Side-chain replacements in a minibinder against a bacterial COQ10 START domain protein

The target was a bacterial protein annotated as containing a coenzyme Q-binding COQ10 START domain. Its site was a largely hydrophobic surface formed by strands, helices and loops. All structures and binding outcomes described here were computed, and none was measured.

Target sequence: MAKAEYSQTVDVPLEKFFDTIVGYENYPQFVEGCKKVEVERKAAGHAVVKYHVSMMKDLWYRLEQTEDRASGKMSWKLIDSDTLKSNVGEWTLKPGKNPNQTDIDYKLDIEFNIPVPGFILSKLVKGSLPAMVKSFEKFAKTGK

Starting binder, 77 residues in three helices: DDEKAELRKEFEEVIRSYEKQIREAEKELKNSGSSDPEAEKALKELIASYLILKDFFQSFDKTDLDSFFSALSPLFL

Backbone model:
């Protein structure tokens, strides 16, 4: 099991960035390697999302997403996957220094079906999360 | 550069470990898997999981660092 935390300021108003985060259907347009997303909206703020992704080979995982716009939080837990044993995470959005900025906190606790050393996961997270957040920021700004 | 070379060494160790686990699971499957359908299914799923992650780590050598890490974005969705 490996844990990751990351914090950044993005140049996007909070409500717009939150819309981008919960717009799961749009992820294939701007997240590299995300091939298809199947979204089942259940109740307000609750969705089951199946992600089909390609990272050298195709894999999938299905997450139960909980959206709490009032607190600026979107969280998830794993339902099932062909590669993951657990996946629990959370975006937390807070107003930045001005109305055009948002401070984000990202947390992830992940475990694969087979062992992946925690120090390896830490290195992957540190190298990858900034690029992911940048792609979300760009899509929020430009729709592309 | 030096960061990529250090990561490559660490990934090679993980890949070798996965290859060993795949070989052991394949041997067990050949020796007894057909006599127990539940065990056969479990071994096949285990092999598939190791192959997915092995191929993932092997891809590191075929791309630059920025491209490799950008391609990992789906893990964090």
């Amino acid at each position: 099991m490996a844990k990751a935390e990351y914090s950044q300021t993005v140049d996007v108003p909070l409500e717009k960035f939150f819309d981008t985060i919960v717009g799961y259907e749009n992820y294939p347009q701007f997240v590299e390697g995300c091939k298809k997303v199947e979204v089942e909206r259940k109740a307000a703020g609750h969705a089951v999302v199946k992600y089909h992704v390609s990272m050298m080979k195709d894999l999938w995982y299905r997450l139960e997403q909980t959206e709490d716009r009032a607190s600026g939080k979107m969280s998830w837990k794993l339902i099932d996957s062909d590669t993951l044993k657990s996946n629990v995470g959370e975006w937390t959005l807070k107003p930045g220094k001005n109305p055009n900025q948002t401070d984000i906190d990202y947390k992830l606790d992940i475990e694969f079906n087979i062992p992946v050393p925690g120090f390896i996961l830490s290195k992957l997270v540190k190298g990858s999360l900034p690029a992911m957040v940048k792609s979300f920021e760009k899509f929020a700004k430009t729709g592309k | 550069d030096d960061e990529k070379a250090e990561l490559r060494k660490e990934f090679e160790e993980v890949i070798r470990s996965y290859e060993k686990q795949i070989r052991e699971a394949e041997k067990e499957l050949k020796n007894s898997g057909s006599s127990d359908p539940e065990a056969e299914k479990a071994l096949k799923e285990l092999i598939a999981s190791y192959l997915i992650l092995k191929d993932f780590f092997q891809s590191f050598d075929k791309t630059d660092l920025d491209s490799f890490f950008s391609a990992l974005s789906p893990l964090f969705l």

At the outset, the binder's first two helices lay against target residues I114 to L124. Its third helix and terminal residue reached a broader region that included target Y27, Y61, Y106 and M132.

The first variant combined the binder replacements E10F, Y18F, F69L and L75F, and was predicted to bind less well than the start. Originally, E10 touched target K123, Y18 hydrogen-bonded to the backbone of target P115, F69 met target L124, G127 and S128, and L75 met target M55 and F112. The variant could not be placed reliably, and no single replacement could be blamed.

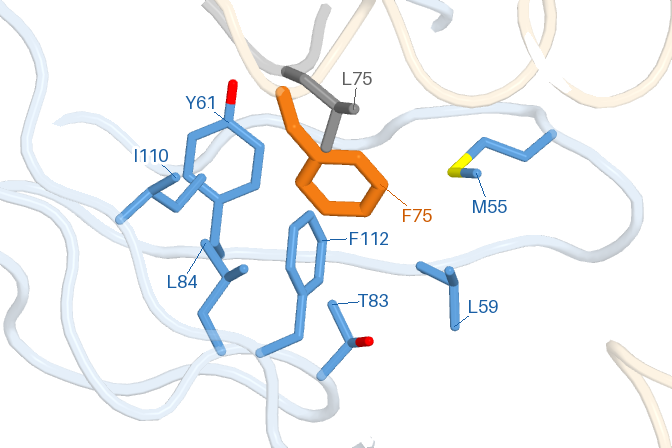
Binder L75F near target M55, L59, Y61, I110 and F112, with the old side chain gray, the new one orange and target residues blue. Dashes in these pictures mark polar contacts in a single prediction; the discussion ignores those that don't recur across predictions.

Judged against the starting design, Y18H alone had a looser predicted hold. Its position on the target was uncertain. The shorter histidine may have been unable to reproduce the tyrosine's hydrogen bond to the backbone of target P115.

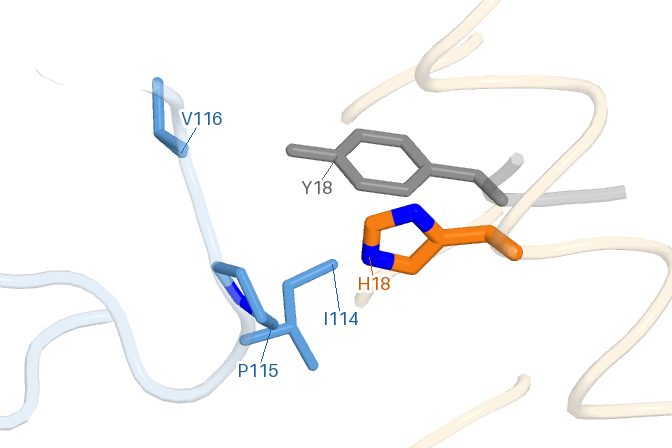
Binder Y18H, laid onto the earlier design's pose, near target I114, P115 and V116.

F56A, in the second helix, was also modelled as weaker than the start. The phenylalanine had only grazed target M55, M56 and L124, yet the alanine variant had no dependable binding geometry. Those light contacts hardly explained the loss, although the ring may also have supported the binder's own fold.

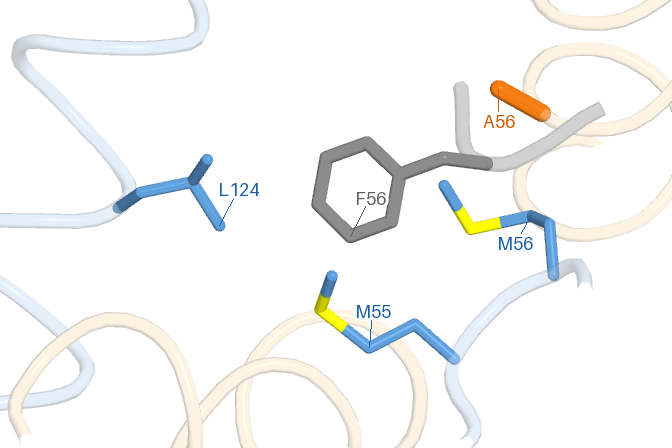
Binder F56A near target M55, M56 and L124.

E10I, in the first helix, tended to worsen predicted binding. The glutamate had rested against target K123, and the variant's placement was unresolved. Removing a negative charge beside that lysine was a plausible cause.

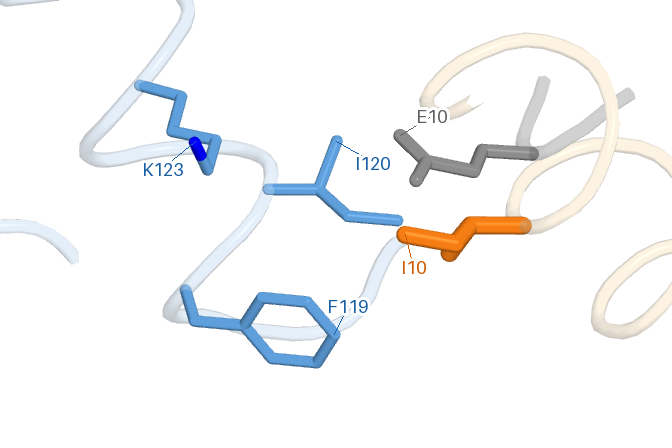
Binder E10I near target F119, I120 and K123.

Relative to the start, V14M loosened the modelled grip. Valine had sat against target P117 and I120, whereas no trustworthy arrangement emerged with methionine. The longer side chain may have been hard to accommodate.

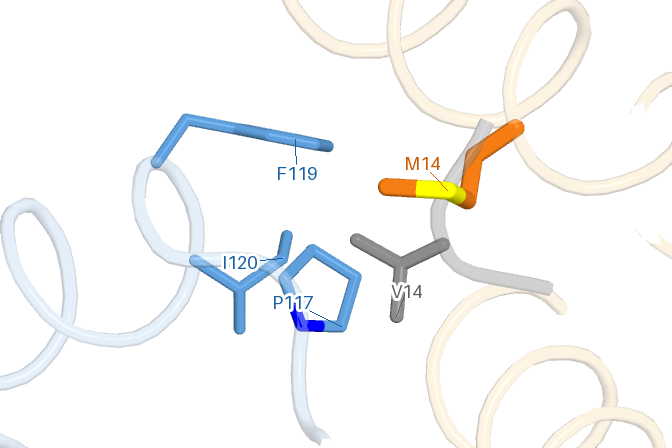
Binder V14M near target P117, F119 and I120.

F76I, near the binder's C terminus, came out weaker in the prediction. F76 had contacted target L108, V125, S128, L129 and M132, while its backbone hydrogen-bonded to target Y106. The variant could not be positioned with confidence, and a smaller, branched side chain probably matched this pocket less well than the flat ring.

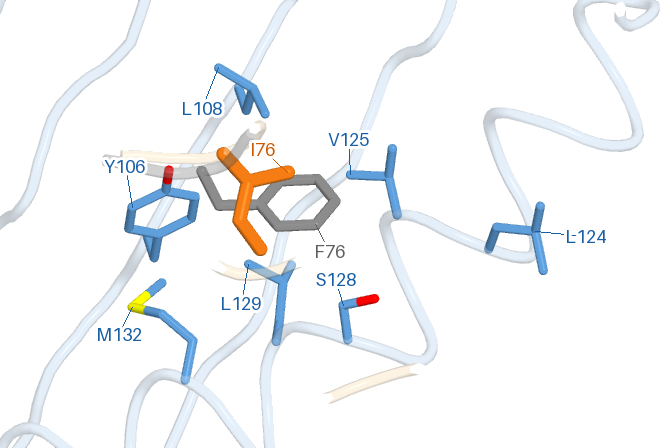
Binder F76I among target Y106, L108, V125, S128, L129 and M132.

F69Y, in the third helix, improved predicted binding and became the best design so far. Tyrosine remained against target G127 and S128 but lost the L124 contact and a backbone hydrogen bond to S128. Elsewhere, binder L53 gained contact with target P115, and binder F76 with target Y106. The new hydroxyl had no evident partner, so the benefit may have come from a small shift in seating.

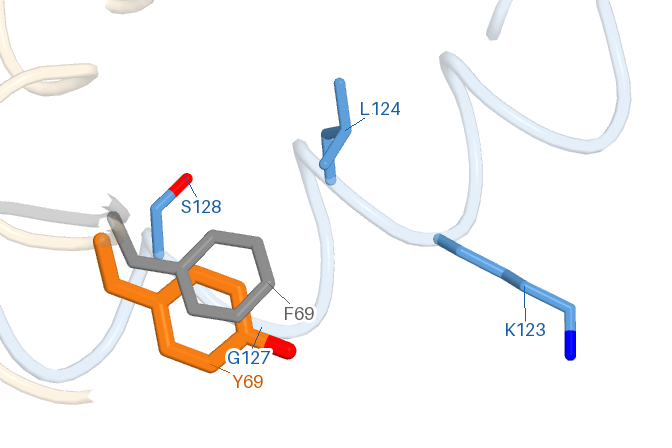
Binder F69Y near target K123, L124, G127 and S128.

Judged against that design, E10D had a firmer predicted hold and was carried forward. Glutamate by then formed a salt bridge with target K123. Aspartate kept the bridge and also touched target F119 and I120, although binder P74 lost contact with target M55. Together with E10I, this suggested that the position suited an acid, preferably a short one.

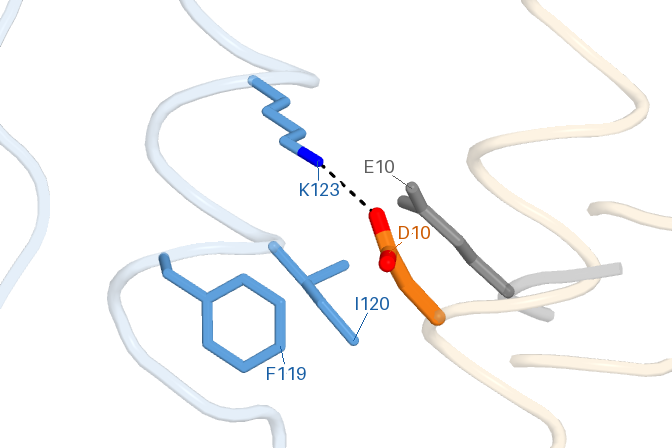
Binder E10D near target F119, I120 and K123.

A71K was computed to be about equivalent to the best design so far and was not kept. Alanine had brushed target M55, and lysine only skimmed target E32, S54 and M55, forming no salt bridge. Contacts elsewhere were both gained and lost, consistent with a tolerant position at the edge of the interface.

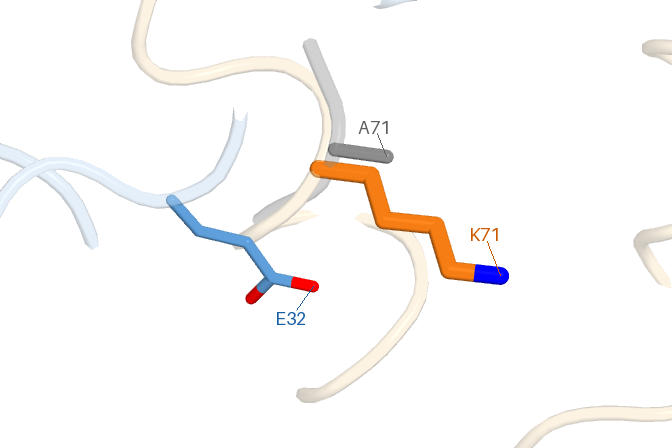
Binder A71K near target E32.

F56E greatly worsened predicted binding. In the best design so far, the ring lay against target M56, V116 and L124, and glutamate retained only M56. Placing a charge among these nonpolar groups probably added a desolvation cost to the loss of packing.

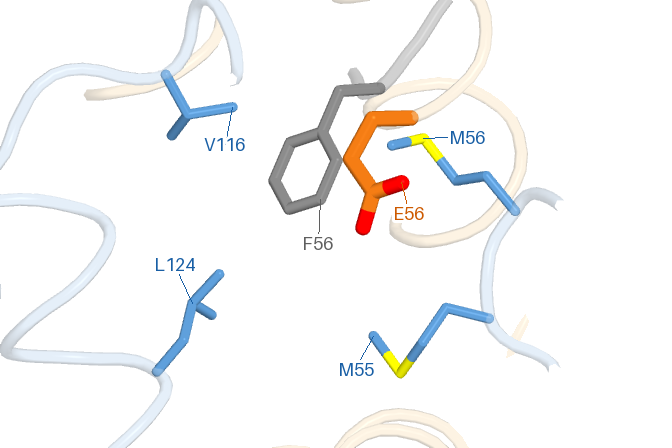
Binder F56E near target M55, M56, V116 and L124.

With L77V, the modelled hold was neither firmer nor looser, and leucine was retained. This terminal residue had contacted target Y27, V31, C34, Y51 and F136. Valine gave up C34 and a backbone hydrogen bond to target Y61 but picked up target M132. The pocket appeared to accept either aliphatic side chain.

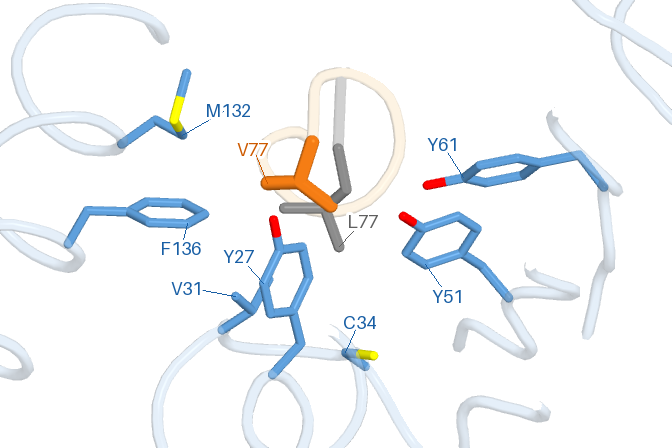
Binder L77V among target Y27, V31, C34, Y51, Y61, M132 and F136.

F56K was predicted to be far weaker than the best design so far. The ring that had met target M56, V116 and L124 was gone, and no reliable complex emerged. Both charge signs had now fared badly and alanine had also been unfavorable, pointing to a need for hydrophobic bulk.

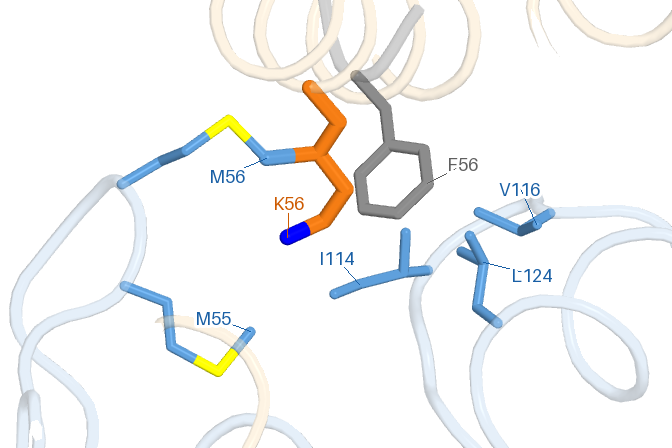
Binder F56K near target M55, M56, I114, V116 and L124.

V14F sharply reduced predicted binding. Valine touched only target P117 at this stage, while phenylalanine reached target V116, P117 and I120. The extra contacts did not account for the outcome. As with methionine, a larger group may have crowded the first helix against the target loop.

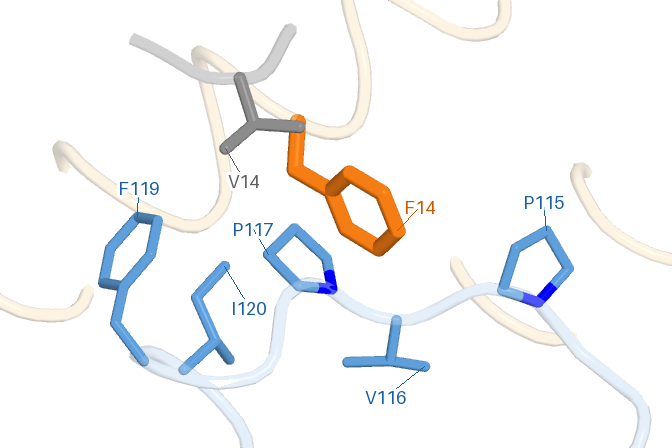
Binder V14F near target P115, V116, P117, F119 and I120.

Against the best design so far, F76Y had a looser computed hold. Tyrosine kept the backbone bond to target Y106, added a hydrogen bond to target S128, and exchanged contacts with target I110 and F112 for Y106, L129 and M132. Binder D10 also lost target F119. The new bond may not have repaid the cost of burying a hydroxyl and repositioning the ring.

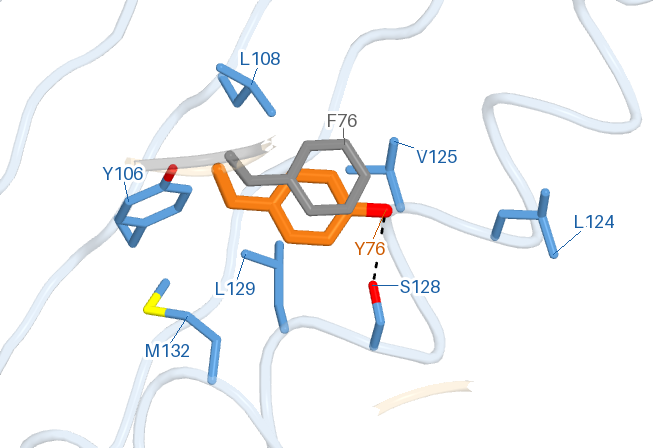
Binder F76Y among target Y106, L108, V125, S128, L129 and M132.

F68M, in the third helix, came out weaker in the model. Phenylalanine had leaned on target L124, whereas methionine made no persistent contact with the target. The rigid ring probably covered that leucine better than a flexible chain could.

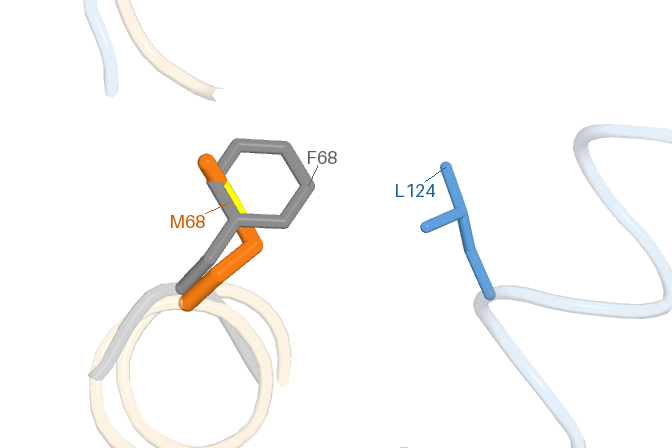
Binder F68M near target L124.

P74A improved predicted binding and became the best design so far. Alanine kept the contacts with target G33 and V53 and the backbone hydrogen bond to target Y61, while giving up target V31 and E32. Binder F56, F60 and F68 gained contacts with target I114, L124 and M55, respectively, and binder F76 lost target S128. Removing the proline may have relaxed the third helix and let neighboring residues settle.

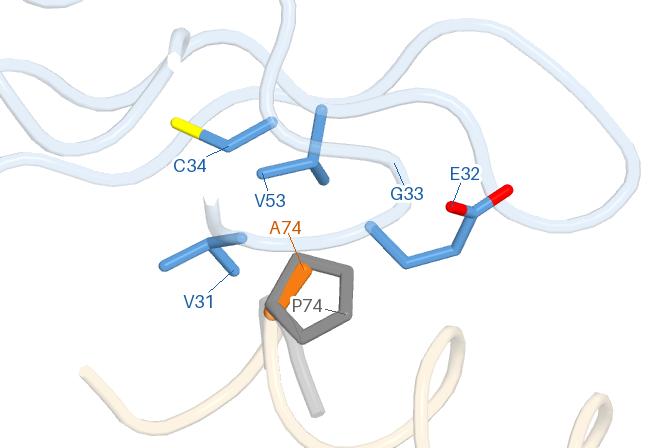
Binder P74A near target V31, E32, G33, C34 and V53.

Judged against this design, L53I in the second helix loosened the predicted hold. Both side chains touched target V116, but binder F56 lost its contact with target I114. Branching near the backbone may have disturbed local packing in this setting.

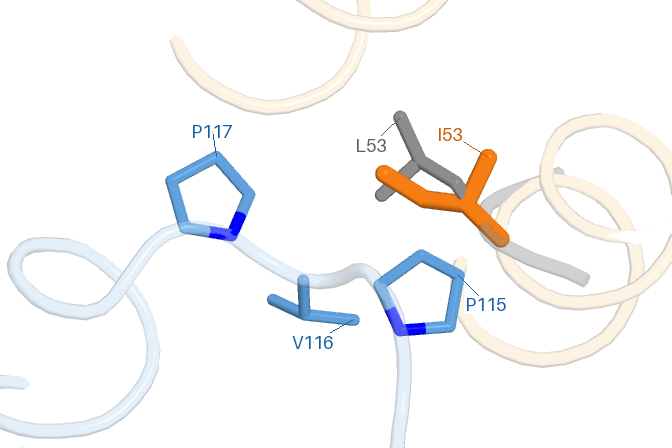
Binder L53I near target P115, V116 and P117.

The combination of E45G, L53I, S59L and S70R was predicted to be stronger than the best design so far and was adopted. Position 45 had no lasting target contact before or after. Binder position 53 shifted from target V116 to P117, and binder L59 lay against target M56 as serine had, offering more nonpolar surface. R70 turned a simple contact with target E32 into a salt bridge. Nearby contacts also rearranged, with binder Y18 gaining target P117 and binder A48 gaining target I114. The salt bridge and leucine were plausible contributors, but neither was tested alone. Because L53I was unfavorable by itself, it was either helped or outweighed by its companions.

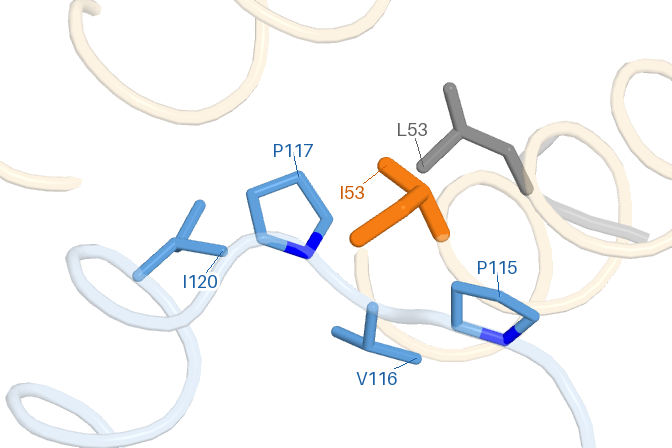
Binder L53I, within the combined variant, near target P115, V116, P117 and I120.

This design was the best overall and was predicted to bind far better than the start, with a confidently modelled interface. It carried E10D, E45G, L53I, S59L, F69Y, S70R and P74A.

Final sequence: DDEKAELRKDFEEVIRSYEKQIREAEKELKNSGSSDPEAEKALKGLIASYLIIKDFFQLFDKTDLDSFYRALSALFL

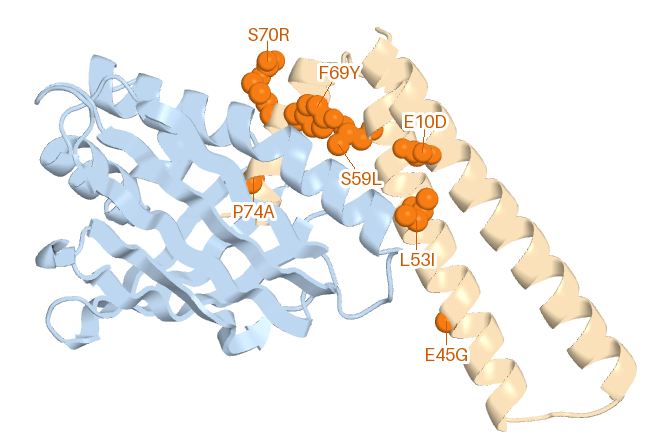
The whole final complex, with the target pale blue, the binder pale orange and side chains that differ from the start as orange spheres.

Overall, the predictions favored a hydrophobic interface with complementary charges at its edges. Binder F76 and L77 filled the pockets around target L108 and Y27, with their backbones hydrogen-bonded to target Y106 and Y61. Position 76 preferred phenylalanine to isoleucine or tyrosine, while position 77 accepted leucine or valine. Phenylalanines at binder positions 56 and 68 were favored against target L124, as were tyrosines at 18, by target P117, and 69, by target G127 and S128. Small side chains suited the binder at 14 (valine) and 74 (alanine). Aspartate at binder position 10 paired with target K123, and arginine at 70 paired with target E32, although the latter was supported only in combination. The predictions argued most strongly against a charge at binder position 56 and a bulky ring at 14.